# Fusobacteriaceae glutaredoxin domain-containing protein: antibody Fv trials

Target, glutaredoxin domain-containing protein from Fusobacteriaceae: MKMRIMLFTTPTCQYCGPAKELLADTEGVEIINAMENQELAGMYGIRSVPCLIVEKCSGTKTFIGLDQIAQFVDENGHSSGGCGCSCGH

Starting design, an antibody Fv with each chain numbered sequentially: VH: QVQLVQSGAEVKKPGSSVKVSCKASGGIFRSYDISWVRQAPGQGLEWMGGILIIIDTRNYAQKFQGRVTITADESTSTAYMELSSLRSEDTAVYYCARRNDYTHPLGPEEHDIKEIWGQGTTVTVSS VL: QSALTQPASVSASPGQSITISCTGTSSDAGEDHMYSWYQQHPGKAPKLLIFDVKPGSSGVSHRFSGSKSGNTASLTISGLQAEDEADYYCASLDKDLIMVFGTGTKVTVL

Structure prediction before any mutation:
């Protein structure tokens, strides 16, 4: 897996819509309902929403809440997916 | 660190308006959820309203609906609260606060609390 | 409805534990509100102690703990110290980001 971007949300989360707005130009974001995917949320230690998980071969980064997600957007722009880390360098 | 710095104390006459500013630094202003809270002398806290800036969602306590206007200016990283038709009972300290921008529906969290309060702005309404 | 109901005052000696209740109205039935607890010393801005109270929640200090059942949230202060003498407010936050403060509780350390 070169890069995986997951936004953990819940249906009643007041800040989750704004998080999706922040990520509107970021490609490859999977929106995950944490209440329907508790085993997956547990794998990443998710207890807070909105929470963005960016998983690369070099490691996993966690962004909790609107301020940190906005920091991710400012650092990484709009693109995701097949570009990014080169495993085996 | 996030900081909120409010405008200075004001003395107003009944029937006038006041506009209090709340300038933010140290974070990403467009992501903020800003609340306005007042406290009259010797009284409890009253939530007046708030703005979630990125989607421009404004909510007001019913008591203040029609008299309060909350805005934000992203170019100056400043939120504003304007209260019109002032009366003596509007004499209070007015605070802005940036609320935590997440919830934890899957159980308790030990993450840092990130709520920050301004220093308060005293508004005195007298004839 | 305007404010959440809290006892007006609570007193205890140093080292004792106290519990402050915060009760919403029946009009909140069927909706899950997020509850928080604030501390305020005289002349100071309020300070958030516990946000989004759950059973077993801890605040900024392990001496502050919270619980919630139905429309009632509770704050327990264990090992009471002189610095805990202050006003304490609960607050609720609904799904539309509407916030309501409690009536406040003065804690006196004897």
């Amino acid at each position: 897996m070169k890069m995986r971007i997951m936004l953990f949300t819940t249906p009643t989360c007041q800040y989750c819509g704004p998080a999706k707005e922040l990520l509107a130009d970021t490609e490859g974001v999977e929106i995950i309902n944490a209440m329907e995917n508790q085993e997956l949320a547990g794998m990443y230690g998710i207890r807070s929403v909105p929470c963005l998980i960016v998983e690369k071969c070099s490691g996993t980064k966690t962004f909790i809440g609107l301020d940190q997600i906005a920091q991710f957007v400012d650092e990484n722009g709009h693109s995701s997916g097949g570009c990014g880390c080169s495993c085996g360098h | 660190q996030v900081q909120l710095v409010q405008s200075g104390a004001e003395v107003k006459k009944p029937g006038s308006s006041v506009k209090v500013s709340c300038k933010a630094s140290g974070g990403i202003f467009r992501s903020y959820d800003i609340s306005w809270v007042r406290q009259a002398p010797g009284q409890g806290l009253e939530w007046m309203g708030g703005i979630l800036i990125i989607i421009d969602t404004r909510n007001y306590a019913q008591k203040f609906q029609g008299r309060v206007t909350i805005t934000a200016d992203e170019s100056t990283s400043t939120a504003y609260m304007e209260l019109s038709s002032l009366r003596s009972e509007d004499t209070a300290v007015y605070y802005c606060a940036r609320r935590n921008d997440y919830t934890h529906p899957l159980g308790p969290e030990e993450h840092d609390i990130k709520e920050i309060w301004g220093q308060g702005t005293t508004v005195t309404v007298s004839s | 409805q305007s404010a959440l109901t809290q006892p007006a005052s609570v007193s205890a000696s140093p080292g004792q534990s106290i519990t402050i209740s915060c009760t919403g109205t029946s009009s909140d039935a069927g909706e899950d509100h997020m509850y928080s607890w604030y501390q305020q010393h005289p002349g100071k801005a309020p300070k958030l102690l516990i946000f989004d109270v759950k059973p077993g929640s801890s605040g900024v200090s392990h001496r502050f703990s919270g619980s919630k059942s139905g429309n009632t949230a509770s704050l327990t202060i264990s090992g009471l110290q002189a610095e805990d003498e202050a006003d304490y407010y609960c607050a609720s936050l609904d799904k539309d980001l509407i916030m309501v403060f409690g009536t406040g509780t003065k804690v006196t350390v004897l």

Every structure and binding effect described here was computed by a model; none of it is an experimental finding.

## Trial 1: heavy-chain I55S + R98Y

Heavy-chain I55S (CDR-H2) and R98Y (CDR-H3), made together on the starting design, were predicted to weaken binding by a large margin, so the starting design stayed the best design so far. Heavy-chain Ile55 had rested against the target's Pro18; Ser55 touched the target's Glu21 instead. Position 98 had only grazed the target's Asp67, and Tyr98 made no steady contact. Heavy-chain Ile28 and Asn100 also lost their backbone hydrogen bonds to the target's Asp67 and Tyr15. A small polar Ser probably suits the greasy Pro18 less well than Ile, though the two edits were not separated.

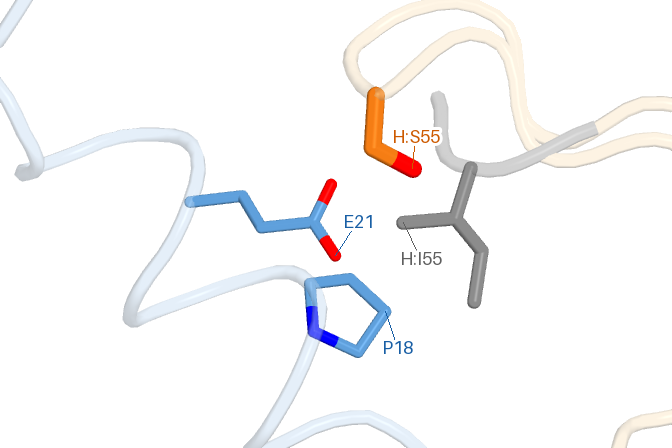
Heavy-chain I55S with the target's Pro18 and Glu21; the old side chain is gray, the new one orange and the target's residues blue. Only one of the repeated predictions is pictured each time, with dashes for its possible hydrogen bonds; only those that persist from model to model count as bonds in the text.

## Trial 2: heavy-chain G27A + I55V

Heavy-chain G27A (CDR-H1) and I55V (CDR-H2) together came out behind in the prediction, and neither was carried forward. Val55 lay against the target's Glu21, where Ile55 had met the target's Pro18. Gly27 had made only marginal contact with the target's Asp67, and Ala27 made none that lasted. Next to it, heavy-chain Ile28 lost its backbone hydrogen bond to Asp67. The contacts do not show which edit mattered more.

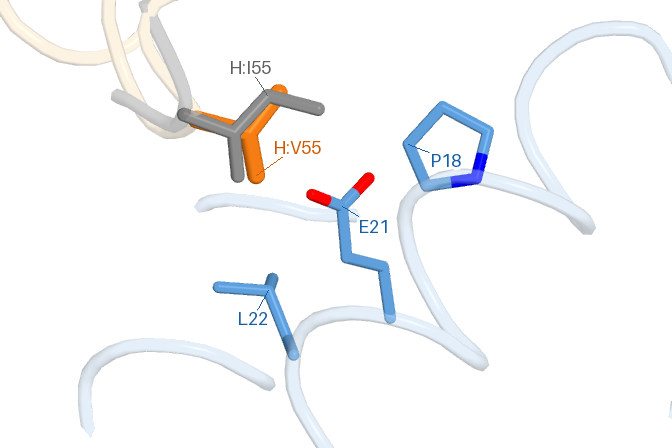
Heavy-chain I55V with the target's Pro18, Glu21 and Leu22, the old binder laid onto the new pose.

## Trial 3: heavy-chain Y102D + H104I

Heavy-chain Y102D and H104I, both in CDR-H3, were together predicted to strengthen binding, and this became the best design so far. Tyr102 had lain against the target's Ser48, Ile64 and Gly65. Asp102 sat against Gly65 and Leu66, and its side chain hydrogen-bonded to the backbone of the target's Leu66 and Asp67, a job heavy-chain Asp101 had done in the starting design. His104 had hardly met the target; Ile104 settled on the target's Cys13 and Gln14 and formed a backbone-to-backbone hydrogen bond with Val49.

The whole pose shifted. Heavy-chain Arg30 gained a salt bridge with the target's Asp67 and heavy-chain Ile54 reached Leu66 and Ala70, while heavy-chain Ile28 and Ser31 lost hydrogen bonds to Asp67. A likely reason for the gain is that an acidic side chain can hydrogen-bond to exposed backbone, but the share of each edit is unknown.

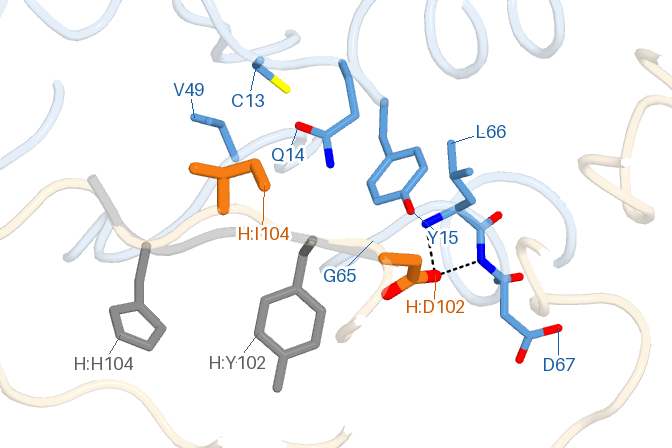
Heavy-chain Y102D and H104I with the target's Cys13, Gln14, Tyr15, Val49, Gly65, Leu66 and Asp67.

## Trial 4: heavy-chain I28D + I104D

Heavy-chain I28D (CDR-H1) and I104D (CDR-H3) were together expected to hurt binding badly, and the best design so far was kept. Before the edits, Ile28 lay against the target's Asp67, and Ile104 against Cys13 and Gln14 while bonded through its backbone to Val49. The model could not place the variant reliably, so its new contacts are unknown. One plausible reason is charge: Asp28 would have put a second negative group near the target's Asp67.

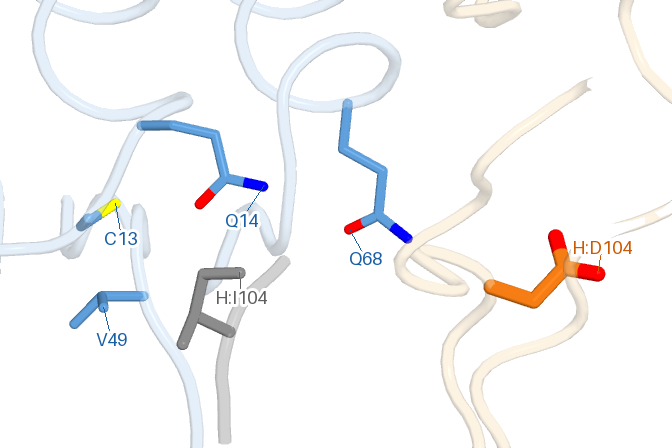
Heavy-chain I104D with the target's Cys13, Gln14, Val49 and Gln68, the variant laid onto the earlier design's pose.

## Trial 5: heavy-chain I28T + D101M + T103E

With heavy-chain I28T (CDR-H1), D101M and T103E (both CDR-H3) in place, the design was predicted to bind less well, and it was not carried forward. Thr28 only brushed the target's Asp67, which Ile28 had covered. Position 101 had slight contact with the target's Tyr15 both before and after. Thr103 had rested on the target's Val49 and Ile64; Glu103 turned to Ser48 and hydrogen-bonded there. Heavy-chain Ile104 also lost its contact with the target's Cys13. Glu103 may have suffered from trading greasy neighbors for a polar one, but three edits came together.

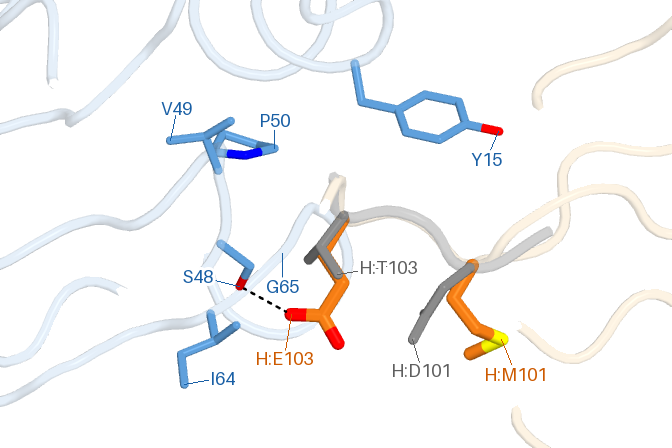
Heavy-chain T103E and D101M with the target's Tyr15, Ser48, Val49, Pro50, Ile64 and Gly65.

## Trial 6: heavy-chain D33E + I54V + T103K

Heavy-chain D33E (CDR-H1), I54V (CDR-H2) and T103K (CDR-H3) together came out far behind in the prediction, leaving the best design so far unchanged. Glu33 kept the hydrogen bond to the target's Tyr15 but not the close packing Asp33 had there. Val54 held on to the target's Leu66 and lost Ala70, as might be expected of a smaller side chain. Lys103 kept Ile64 but exchanged Val49 for Ser48. Each position gave up something, and the trial cannot rank the losses.

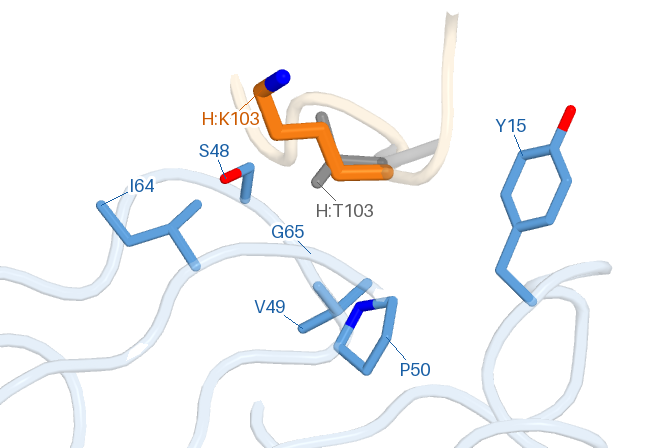
Heavy-chain T103K with the target's Tyr15, Ser48, Val49, Pro50, Ile64 and Gly65.

## Trial 7: heavy-chain I55V + light-chain L93T + L97G

Heavy-chain I55V (CDR-H2), joined by light-chain L93T and L97G (both CDR-L3), was predicted to improve binding, and all three edits were carried forward. Val55 stayed on the target's Pro18 and Leu22 and let go of Glu21. In the light chain, Leu93 had lain against the target's Gln14 and Leu97 against Gln14 and Tyr15; Thr93 and Gly97 made only marginal contact with Gln14.

Elsewhere, heavy-chain Asp33 gained a hydrogen bond to the target's Gln14 and light-chain Met34 reached Thr12, while heavy-chain Arg30 lost its salt bridge with the target's Asp74. Relieving the greasy leucines beside polar Gln14 may have helped, but contacts were lost as well as won, so they explain the gain only in part.

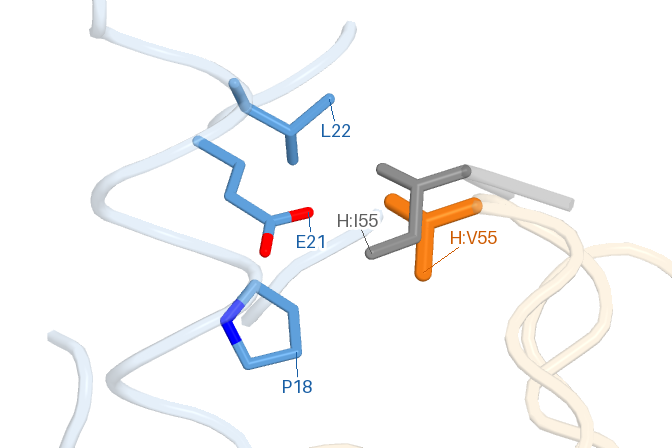
Heavy-chain I55V with the target's Pro18, Glu21 and Leu22.

## Trial 8: heavy-chain S31K + D112N + light-chain S57N

Heavy-chain S31K (CDR-H1) and D112N (CDR-H3), with light-chain S57N (CDR-L2), came out ahead in the prediction and together gave a new best design so far. Ser31 had scarcely reached the target's Asp67, whereas Lys31 lay against it. Positions 112 and 57 had no steady contact with the target before or after. Two contacts disappeared: heavy-chain Val55 with the target's Pro18, and heavy-chain Thr103 with Val49. The attraction between a positive Lys and a negative Asp is the likeliest reason for the gain, although no variant tested S31K alone.

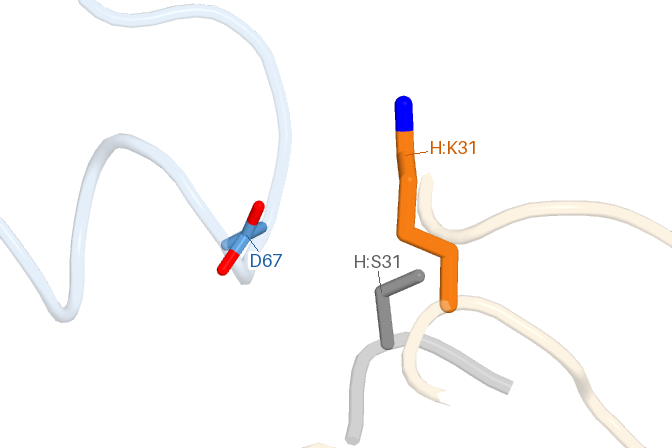
Heavy-chain S31K with the target's Asp67.

## Trial 9: heavy-chain I54N + T103I + I104D

Heavy-chain I54N (CDR-H2), T103I and I104D (both CDR-H3) were together predicted to weaken binding greatly, so none was kept. Ile54 had covered the target's Leu66 and Asp67, Thr103 had touched Ile64, and Ile104 had sat on Cys13 and Tyr15 with its backbone bond to Val49. The variant had no trustworthy placement, so what replaced these contacts is unknown. Polar Asn54 and charged Asp104 both took the place of greasy side chains, a plausible source of the loss.

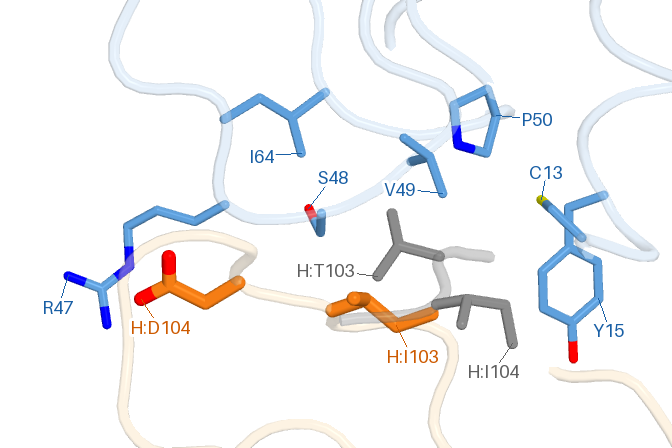
Heavy-chain T103I and I104D with the target's Cys13, Tyr15, Arg47, Ser48, Val49, Pro50 and Ile64, the variant laid onto the earlier design's pose.

## Trial 10: heavy-chain V55F + D102Y

Heavy-chain V55F (CDR-H2) and D102Y (CDR-H3) as a pair were expected to hurt binding by a large margin, and the best design so far stood. Val55 had lain against the target's Leu22. Asp102 had held the backbone of the target's Leu66 and Asp67 through its side chain. Once more the model gave no dependable pose for the variant. Phe is much bulkier than Val and may not have fitted, but losing Asp102 could equally be to blame.

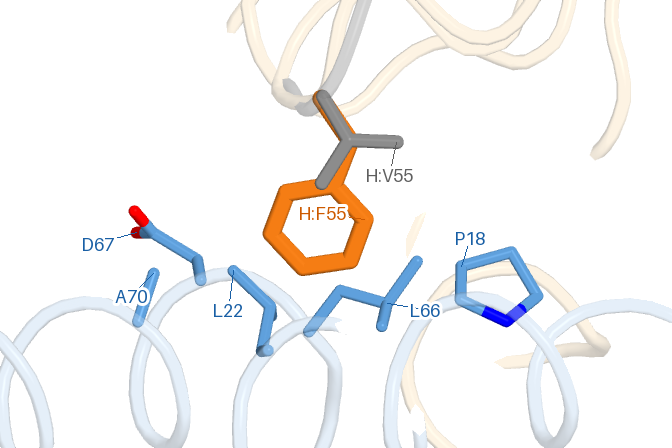
Heavy-chain V55F with the target's Pro18, Leu22, Leu66, Asp67 and Ala70, the variant laid onto the earlier design's pose.

## Trial 11: heavy-chain D101M + T103M + I104H

Three neighboring CDR-H3 edits, heavy-chain D101M, T103M and I104H, were together predicted to weaken binding by a wide margin and were dropped. Asp101 had made a backbone hydrogen bond to the target's Tyr15; Met101 merely brushed that residue. Met103 moved from the target's Ile64 to Ser48 and Gly65. His104 kept the same partners as Ile104: Cys13, Tyr15 and the backbone of Val49. The lost bond at 101 may have contributed, but the contacts do not account for so large a drop.

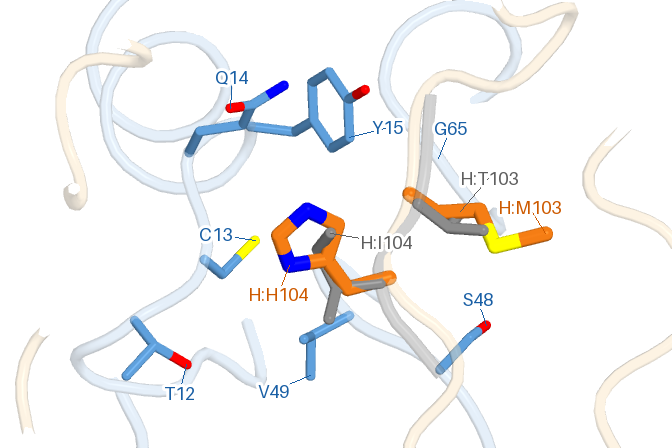
Heavy-chain I104H and T103M with the target's Thr12, Cys13, Gln14, Tyr15, Ser48, Val49 and Gly65.

## Trial 12: heavy-chain D102L + L106E

Heavy-chain D102L and L106E, both in CDR-H3, came out far behind in the prediction, and the best design so far was retained. Leu102 contacted the target's Tyr15, Leu66 and Asp67 but bonded to Leu66 only through its backbone, without the side-chain hydrogen bonds of Asp102. Leu106 had spread over the target's Ile46, Arg47, Ser48 and Val49; Glu106 kept just the backbone-to-backbone bond with Arg47. A charged Glu probably fits poorly where a greasy Leu had been covering Ile46 and Val49.

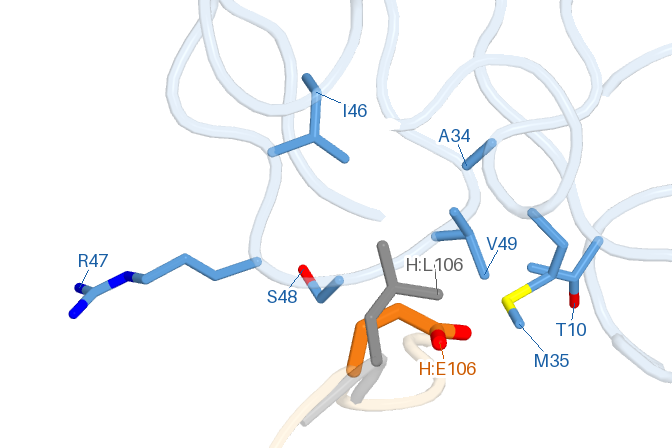
Heavy-chain L106E with the target's Thr10, Ala34, Met35, Ile46, Arg47, Ser48 and Val49.

## Trial 13: heavy-chain R30Y + light-chain D94N + G97N

Heavy-chain R30Y (CDR-H1), with light-chain D94N and G97N (both CDR-L3), was predicted to weaken binding severely, and nothing was carried forward. Arg30 had formed a salt bridge with the target's Asp67; uncharged Tyr30 could not, and it made no steady contact. Heavy-chain Lys31 took up a salt bridge with Asp67 instead. Asn97 packed against the target's Gln14 and hydrogen-bonded to its backbone, while Asn94 still only grazed Gln14. Heavy-chain Asp33, however, lost its bond to Gln14 and its packing on Tyr15. The added light-chain contact did not make up for the changes elsewhere.

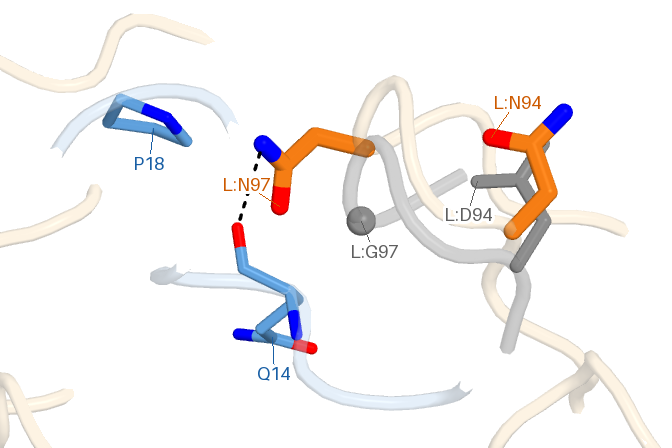
Light-chain G97N and D94N with the target's Gln14 and Pro18.

## Trial 14: heavy-chain K31R + light-chain D32L

Heavy-chain K31R (CDR-H1) and light-chain D32L (CDR-L1) were together predicted to leave binding about the same, and the best design so far was not replaced. Arg31 stayed against the target's Asp67, as Lys31 had, and added a salt bridge. At light-chain position 32, both Asp and Leu had only slight contact with the target's Thr12. Lys and Arg both carry a positive charge, which probably explains why the exchange mattered little.

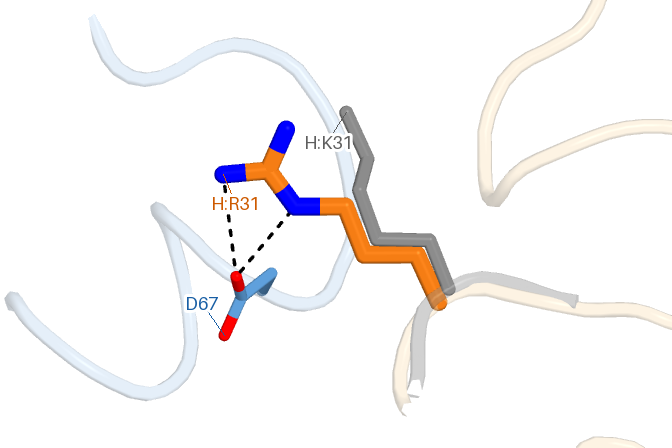
Heavy-chain K31R with the target's Asp67.

## Trial 15: heavy-chain L52K + D102Y

Heavy-chain L52K (CDR-H2) and D102Y (CDR-H3) were together expected to hurt binding by a large margin, and they were not kept. Leu52 had covered the target's Tyr15, Pro18 and Leu66; Lys52 stayed on Tyr15 and hydrogen-bonded to Gln14, but left the other two. Tyr102 touched the target's Tyr15, Leu66 and Asp67, yet its only hydrogen bond there ran between its backbone and that of Leu66. Putting a charged Lys in a largely greasy spot is a likely cost, as is losing the side-chain bonds of Asp102.

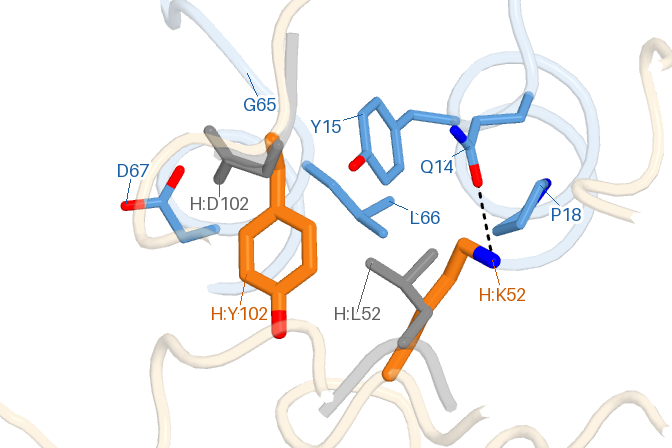
Heavy-chain D102Y and L52K with the target's Gln14, Tyr15, Pro18, Gly65, Leu66 and Asp67.

## Trial 16: heavy-chain E109S + N112D

Heavy-chain E109S and N112D, both in CDR-H3, made no real difference in the prediction, so the best design so far was left as it was. Glu109 had formed a salt bridge with the target's Arg47, which Ser109 only skimmed. Position 112 had no steady contact with either residue. The salt bridge may sit where it adds little, unless a small loss at 109 was offset at 112.

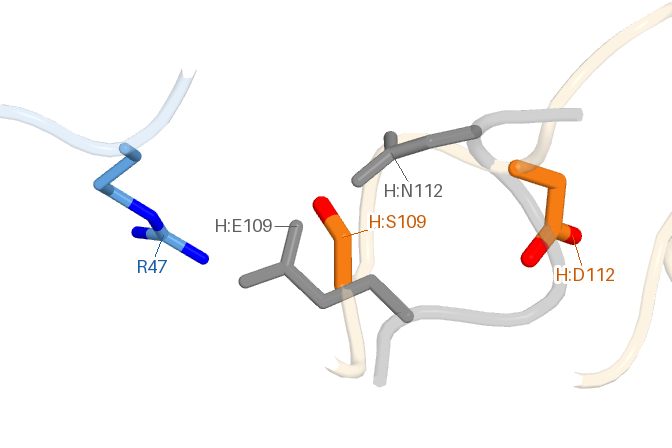
Heavy-chain E109S and N112D with the target's Arg47.

## Trial 17: heavy-chain I104M + E109S + light-chain D94I

Heavy-chain I104M and E109S (both CDR-H3), together with light-chain D94I (CDR-L3), were predicted to weaken binding by a large margin, and the best design so far stayed in place. Met104 kept every partner of Ile104: the target's Cys13, Tyr15 and the backbone of Val49. Ser109 again gave up the salt bridge with the target's Arg47, and Ile94 had only slight contact with Gln14. Since E109S had been part of a neutral pair, suspicion falls on I104M or D94I, but the contacts do not explain the drop.

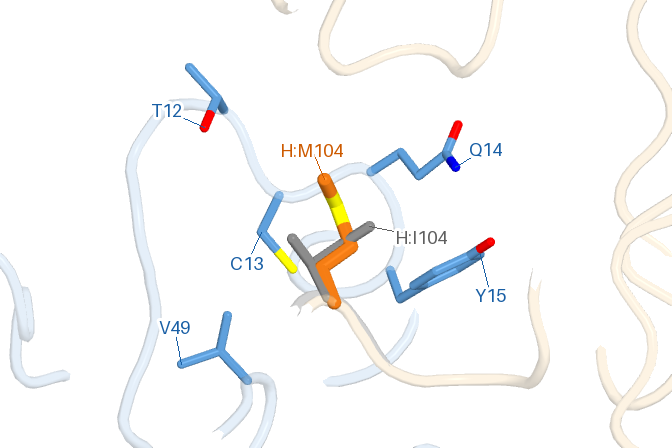
Heavy-chain I104M with the target's Thr12, Cys13, Gln14, Tyr15 and Val49.

## Best design overall

The best design overall was the one reached in trial 8, carrying heavy-chain S31K, I55V, Y102D, H104I and D112N and light-chain S57N, L93T and L97G. It was predicted to bind far more strongly than the starting design.

Best design: VH: QVQLVQSGAEVKKPGSSVKVSCKASGGIFRKYDISWVRQAPGQGLEWMGGILIIVDTRNYAQKFQGRVTITADESTSTAYMELSSLRSEDTAVYYCARRNDDTIPLGPEEHNIKEIWGQGTTVTVSS VL: QSALTQPASVSASPGQSITISCTGTSSDAGEDHMYSWYQQHPGKAPKLLIFDVKPGNSGVSHRFSGSKSGNTASLTISGLQAEDEADYYCASTDKDGIMVFGTGTKVTVL

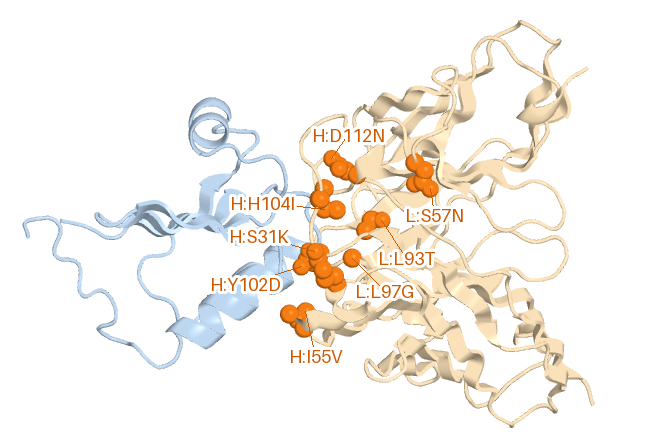
The whole complex of the best design, target pale blue and binder pale orange, with the side chains that differ from the start as orange spheres.

## What this target wants from a binder

The predictions favor a binder that works mainly through its heavy chain, with CDR-H3 at the center. At 102 they favor Asp, whose side chain hydrogen-bonds to the backbone of the target's Leu66 and Asp67. Tyr and Leu there lost each time, though always beside another edit. At 104 they favor Ile, against the target's Cys13 and Tyr15. Asp, His and Met all fell far behind in mixed trials, and the last two kept the same contacts, so contact alone is a poor guide here. Leu106 appears to need to stay greasy over Ile46 and Val49. Thr103 and Asp101 are best left alone, since every trial that changed them lost.

In CDR-H2, the predictions favor greasy side chains of the right size facing the target's Tyr15, Pro18, Leu22 and Leu66: Leu at 52, Ile at 54 and Val at 55. Polar or charged replacements there went with losses, as did the bulky Phe55. The case for Val55 is less firm, because it lost in one combination and gained in another.

In CDR-H1, positive charge suits the target's Asp67. Arg30 is worth keeping, and Lys or Arg at 31 looks equally good. A negative charge at 28 is best avoided, and Asp33 is favored for its contacts with Gln14 and Tyr15.

The light chain plays a smaller part. Thr93 and Gly97 came with a gain, and more contact with Gln14 did not rescue a design that had lost Arg30. Heavy-chain position 109 seems tolerant, so its salt bridge with the target's Arg47 is a weak reason to constrain a design. Most edits were tried in company, so these preferences are leads for single-edit tests, not settled rules.